User: Which surface does this minibinder cover on the small subunit of exodeoxyribonuclease 7 from Bacillota?
Target: MDFEEALGRLEVIVRKLEAGDIKLDEALQLFEEGVKLSRHCASLLDQVEKRIQLLVGVEDGEPVVEEFDNPPPGVA
Starting binder: MSEEERRERRERERAILAEIKRARRELYSLIPEAEELGEEIRRMARRPPEVSPEILRAMRSILRLNIGKLREIADLIGKF

A model of the two together, with the target as the first chain:
């Protein structure tokens, strides 16, 4: 599932939760799917960002670049 | 291109990456909060089966925040 598709599904889930006539089990299932989609989208963007950091770092040449661009793995 | 133009491009790229880093930190704070909310609600599901408007509002709100940060990061990436 690509980023735009996953983001589109996430928006659909929010609309379903807005409908208001929903049972707790159904709302929870939709919400948990939304959280999984959020994490999936974040992972896809992380991969693109890492590639961009590599390209920018190569163009910087020698200068020391501030490190730690990524969050600690245990938090995500 | 001139050396000055290359320097300005690198500074711009670094500024964009700093903005991405900030937005990503916020997103990675929001996602665990959303997971914790879901776990808390799952524990409550062993009690009354109905969902309160406050719970639905919290579910919608945190997912909207996630969507907003995801779009913000994607837009910043698109500037490269």
């Amino acid at each position: 599932m690509d980023f735009e598709e996953a983001l589109g599904r996430l928006e659909v889930i929010v609309r379903k939760l807005e409908a208001g006539d929903i049972k707790l089990d159904e709302a929870l299932q939709l919400f948990e799917e939304g959280v999984k989609l959020s994490r999936h989208c974040a992972s896809l963007l992380d991969q693109v960002e890492k590639r961009i950091q590599l390209l920018v770092g190569v163009e910087d040449g020698e200068p020391v670049v501030e490190e730690f661009d990524n969050p600690p793995p245990g938090v995500a | 291109m001139s050396e000055e133009e290359r320097r300005e491009r690198r500074e711009r790229e670094r500024a964009i990456l700093a903005e991405i880093k900030r937005a990503r930190r916020e997103l990675y704070s929001l996602i665990p909060e959303a997971e914790e909310l879901g776990e808390e609600i799952r524990r409550m599901a062993r009690r009354p089966p109905e969902v309160s408007p406050e719970i639905l509002r919290a579910m919608r709100s945190i997912l909207r925040l996630n969507i907003g940060k995801l779009r913000e990061i994607a837009d910043l990436i698109g500037k490269f």

Advisor: Its two helices cover a largely hydrophobic face of the target's helices, including Leu7, Val14, Phe31 and Leu45, bordered by charged residues. The structures and the direction of every change in binding are computed, with no measurement to confirm them.

User: The first step mutates the binder's Arg42, in helix 1. What does Arg42Lys do?

Advisor: Predicted affinity is about unchanged, so the start remains the running best. Like arginine, lysine lies against the target's Leu28 and forms a salt bridge with its Glu32.

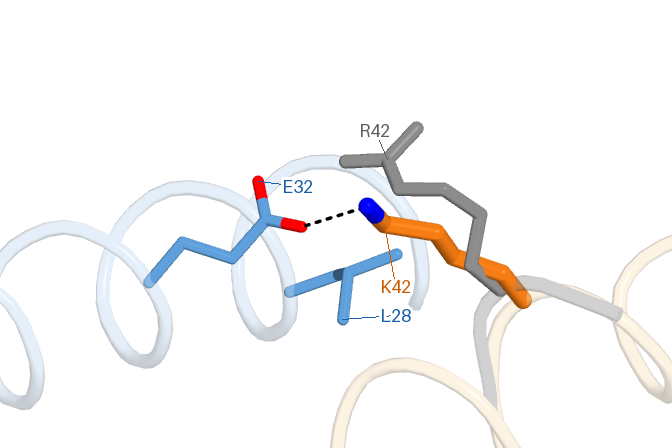
Arg42Lys near the target's Leu28 and Glu32, with the old side chain gray, the new one orange and target residues blue. The close-ups each come from a single predicted structure, whose polar contacts are dashed; a bond that most other predictions lack is treated as absent in the text.

User: And Asn66Ile, in helix 2?

Advisor: The predicted effect is positive, and this becomes the running best. Asparagine hydrogen-bonds to the target's Ser38, whereas isoleucine only grazes it, and binder Arg10 loses its salt bridge to target Asp60. These contacts don't explain the gain, though a nonpolar side chain may suit the hydrophobic surroundings.

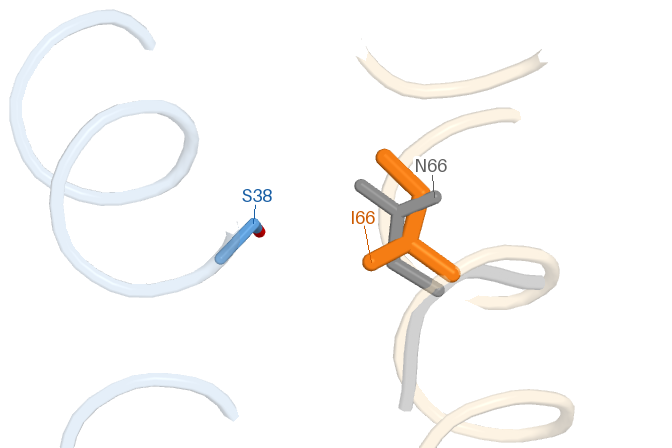
Asn66Ile beside the target's Ser38.

User: What about Arg24Leu, in helix 1?

Advisor: It is predicted to be harmless, without displacing the running best. Salt bridges to the target's Asp46 and Glu49 give way to packing against the same residues, and binder Tyr28 loses its hydrogen bond to Asp46. The charge seems dispensable.

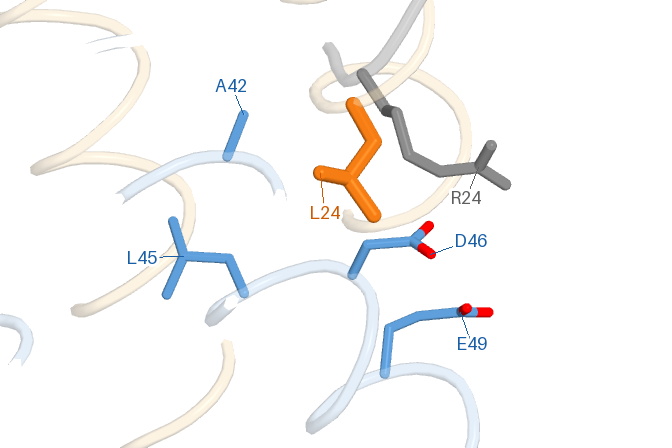
Arg24Leu with the target's Ala42, Leu45, Asp46 and Glu49.

User: How do Arg9Asn and Tyr28Ser, both in helix 1, fare together?

Advisor: The pair scores level with the running best in the predictions and is not kept. Arg9's salt bridge to the target's Glu59 disappears, as do Tyr28's packing on target Ala42 and Asp46 and its hydrogen bond to the latter. Neither replacement makes steady contact.

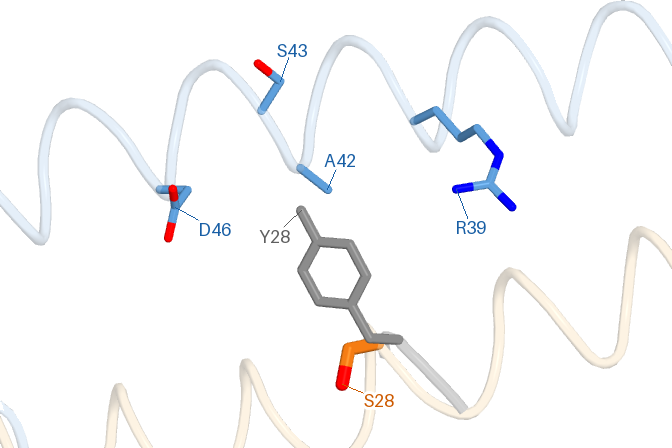
Tyr28Ser with the target's Arg39, Ala42, Ser43 and Asp46.

User: And Arg9Lys alone?

Advisor: The predicted effect is neutral, so Arg9 stays. Lysine preserves the positive charge but not the salt bridge to the target's Glu59.

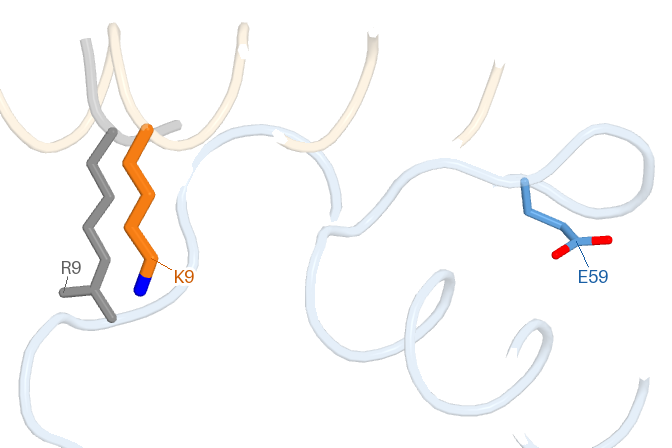
Arg9Lys near the target's Glu59.

User: What does Arg9Gln do there?

Advisor: Predicted affinity holds steady, as does the running best. Glutamine also gives up the bridge to target Glu59 and finds no lasting partner. All the variants here suggest that this bridge contributes little.

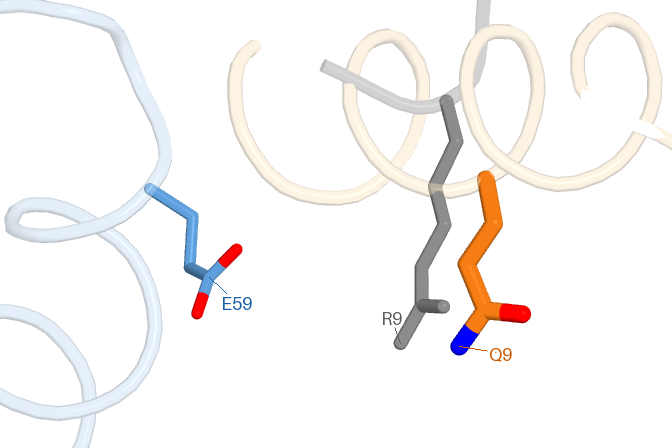
Arg9Gln near the target's Glu59.

User: What happens with Leu63Phe, in helix 2?

Advisor: Predicted affinity decreases, so Leu63 stays. Leucine sits against the target's Val14, Phe31 and Gly34. The ring also reaches target Leu10, Ile13, Leu17 and Val35, while binder Leu17 loses contact with target Gln53. The extra bulk may crowd a site that leucine already fills.

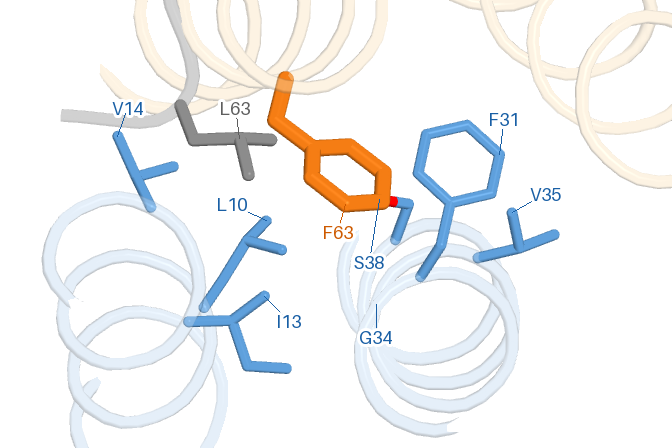
Leu63Phe among the target's Leu10, Ile13, Val14, Phe31, Gly34, Val35 and Ser38.

User: And Pro32Glu, in helix 1?

Advisor: This mutation is predicted to be helpful and joins Ile66 in the running best. Both residues merely brush the target's Arg39, so direct contacts offer no explanation. Removing proline may steady the helix, or the negative charge may complement Arg39 from a distance.

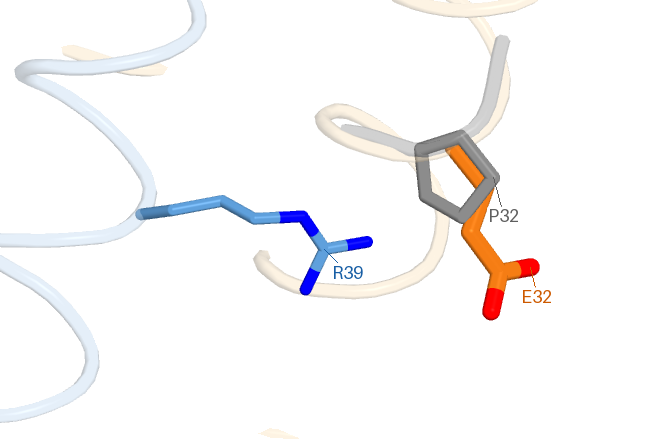
Pro32Glu near the target's Arg39.

User: What about Pro49Thr in the connecting loop, with Arg60Ile in helix 2?

Advisor: Predicted affinity increases, and both are carried forward. Position 49 hardly reaches the target's Leu24 before or after. Ile60 keeps arginine's packing on target Leu17 and Glu18 but lacks its hydrogen bond to the Leu17 backbone, and binder Leu56 loses contact with target Ile22. Nonpolar packing or a changed loop could be responsible, but neither mutation is tested alone.

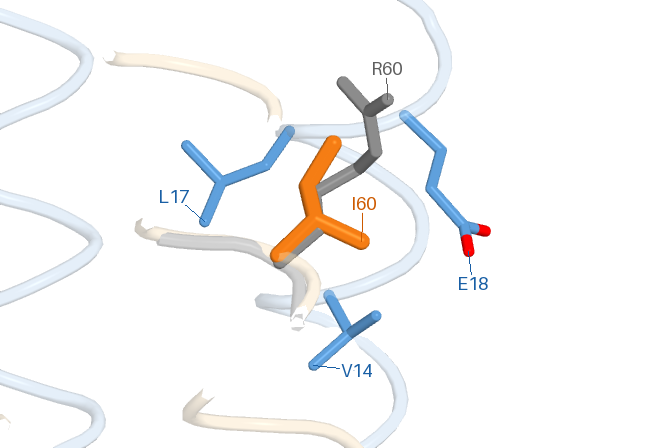
Arg60Ile with the target's Val14, Leu17 and Glu18.

User: How does Leu70Ile, in helix 2, compare?

Advisor: Its predicted effect is negligible, and Leu70 stays. Either isomer rests on the target's Phe3, Leu7 and Cys41, although the mutant loses binder Ile66's contact with target Ser38 and binder Ile77's with target Leu45.

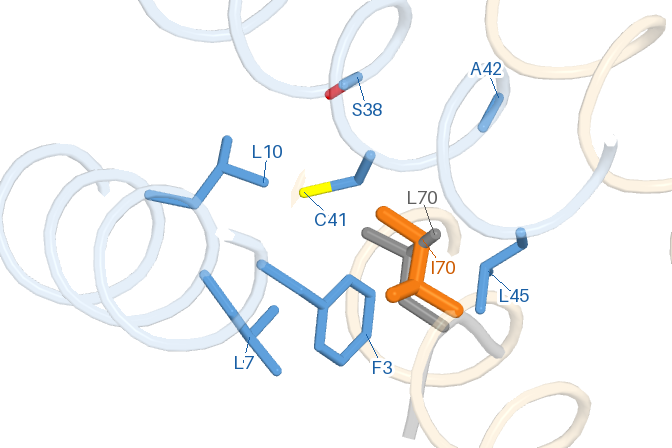
Leu70Ile among the target's Phe3, Leu7, Leu10, Ser38, Cys41, Ala42 and Leu45.

User: And Ala34Ser, in helix 1?

Advisor: It is predicted to be harmless but is not adopted. Serine touches the target's Phe31 as alanine does, so a small hydroxyl seems tolerated.

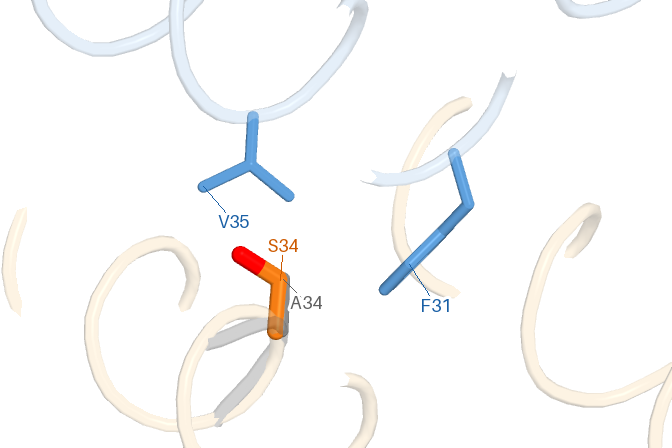
Ala34Ser beside the target's Phe31 and Val35.

User: What if Arg24Leu is combined with Ile62Leu, in helix 2?

Advisor: Predicted affinity is much the same, and neither is kept. Leu24 again trades salt bridges for packing on the target's Asp46 and Glu49, while Leu62 loses isoleucine's contact with target Phe31. Binder Tyr28 and Ile77 let go of target Asp46 and Leu45 respectively, and binder Leu17 picks up target Ile52.

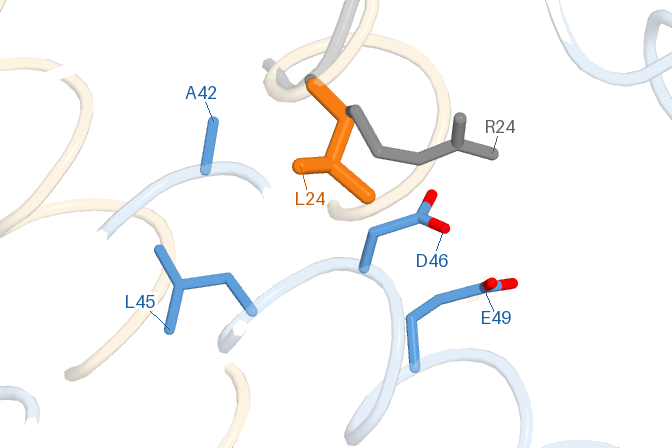
Arg24Leu with the target's Ala42, Leu45, Asp46 and Glu49.

User: What does Ile20Val do, in helix 1?

Advisor: It ties with the running best in the predictions, so Ile20 remains. The shorter valine still reaches the target's Glu49, which probably makes the missing carbon unimportant.

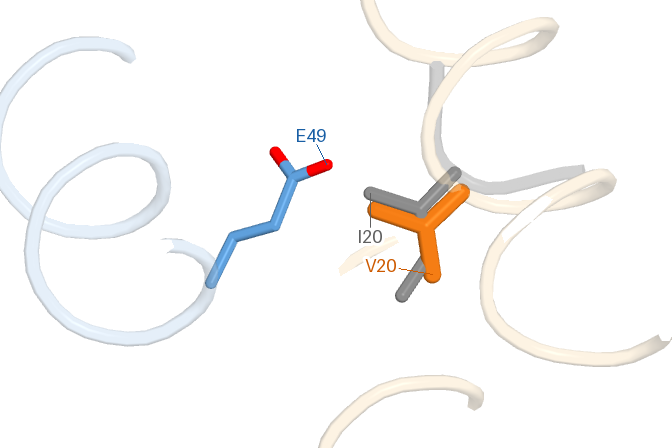
Ile20Val beside the target's Glu49.

User: And Leu70Phe with Ile77Tyr, both in helix 2?

Advisor: The predicted effect is negative, and both are dropped. Phe70 adds the target's Leu10, Ser38, Ala42 and Leu45 to leucine's partners. Tyr77 keeps target Leu45, Val48 and Ile52 and hydrogen-bonds to target Glu49. Meanwhile binder Ile20, Leu27 and Tyr28 lose packing on target Glu49, Ala42 and Asp46 respectively. The rings may push helix 1 away, though neither can be blamed individually.

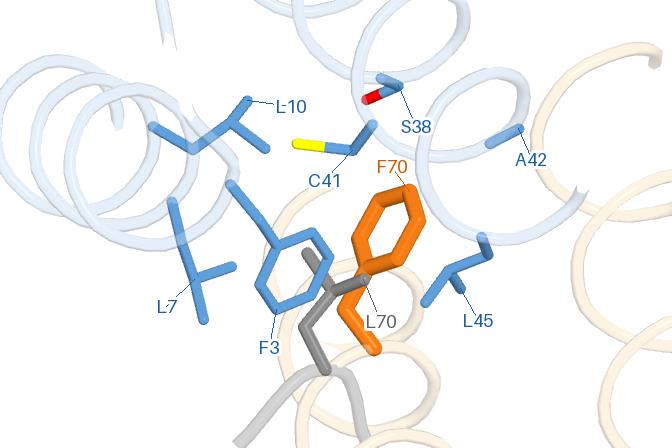
Leu70Phe among the target's Phe3, Leu7, Leu10, Ser38, Cys41, Ala42 and Leu45.

User: How about Ile77Leu with Phe80Ile, at the binder's tail?

Advisor: Predicted affinity is similar, leaving the running best in place. Leu77 retains the target's Leu45, Val48 and Ile52 and adds its Glu49. Ile80 leans on target Ile52 as phenylalanine does, so a ring seems unnecessary there.

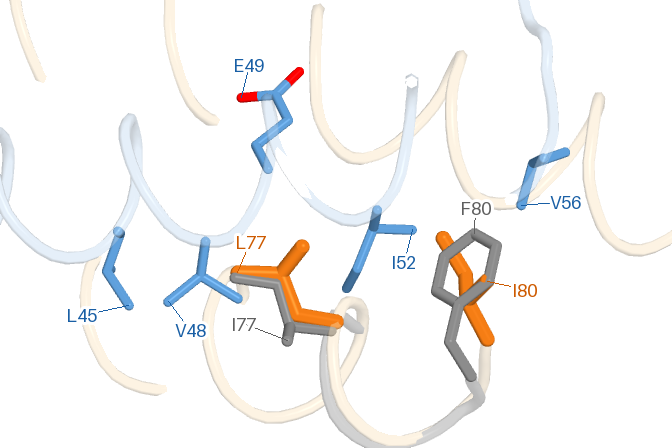
Ile77Leu and Phe80Ile with the target's Leu45, Val48, Glu49, Ile52 and Val56.

User: And Arg71Ala, in helix 2?

Advisor: The predicted effect is neutral, and Arg71 stays. Alanine gives up the salt bridge to the target's Glu11 and makes no steady contact, and binder Arg9 loses its bridge to target Glu59. Such pairs may add little because water competes for their charges.

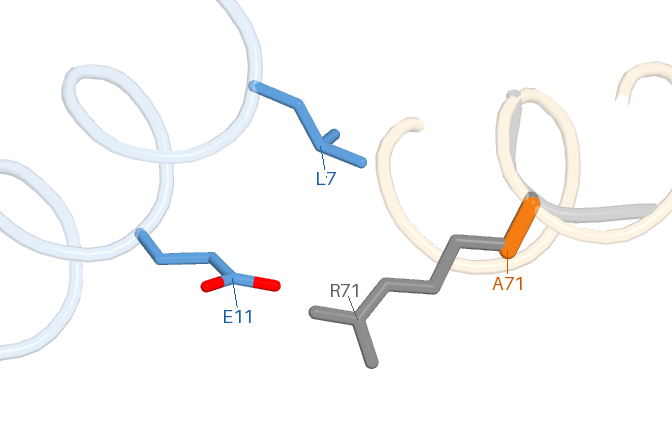
Arg71Ala near the target's Leu7 and Glu11.

User: Which design is best overall?

Advisor: The one carrying Pro32Glu, Pro49Thr, Arg60Ile and Asn66Ile. It scores far above the start in the predictions, and its interface is modelled with confidence.
Final binder: MSEEERRERRERERAILAEIKRARRELYSLIEEAEELGEEIRRMARRPTEVSPEILRAMISILRLIIGKLREIADLIGKF

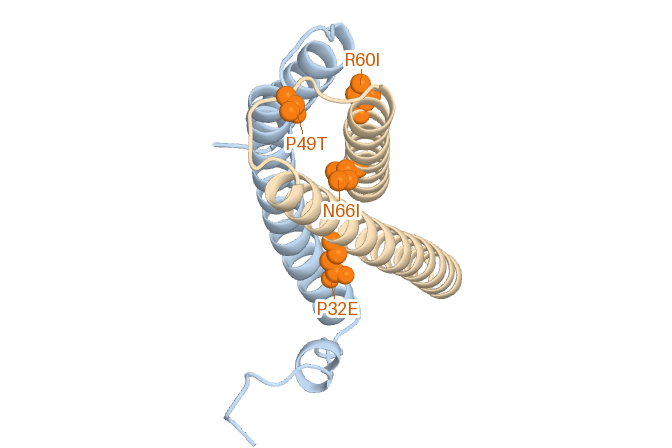
The final complex, with the target pale blue, the binder pale orange and side chains that differ from the start as orange spheres.

User: What does this target want from a binder?

Advisor: The predictions favor medium-sized aliphatic side chains along helix 2. Binder Leu63 meets target Val14 and Phe31, Leu70 meets target Phe3 and Leu7, and Ile77 meets target Leu45, Val48 and Ile52. Binder Met59 and Ile67 extend this core but are never varied. Isoleucine is favored over asparagine at binder position 66, glutamate over proline at 32, and Thr49 with Ile60 as a pair.

Salt bridges from binder positions 9, 24 and 71 appear optional, while 42 accepts lysine or arginine. The predictions disfavor phenylalanine at 63 and the combination of aromatic rings at 70 and 77, even though those side chains touch more of the target.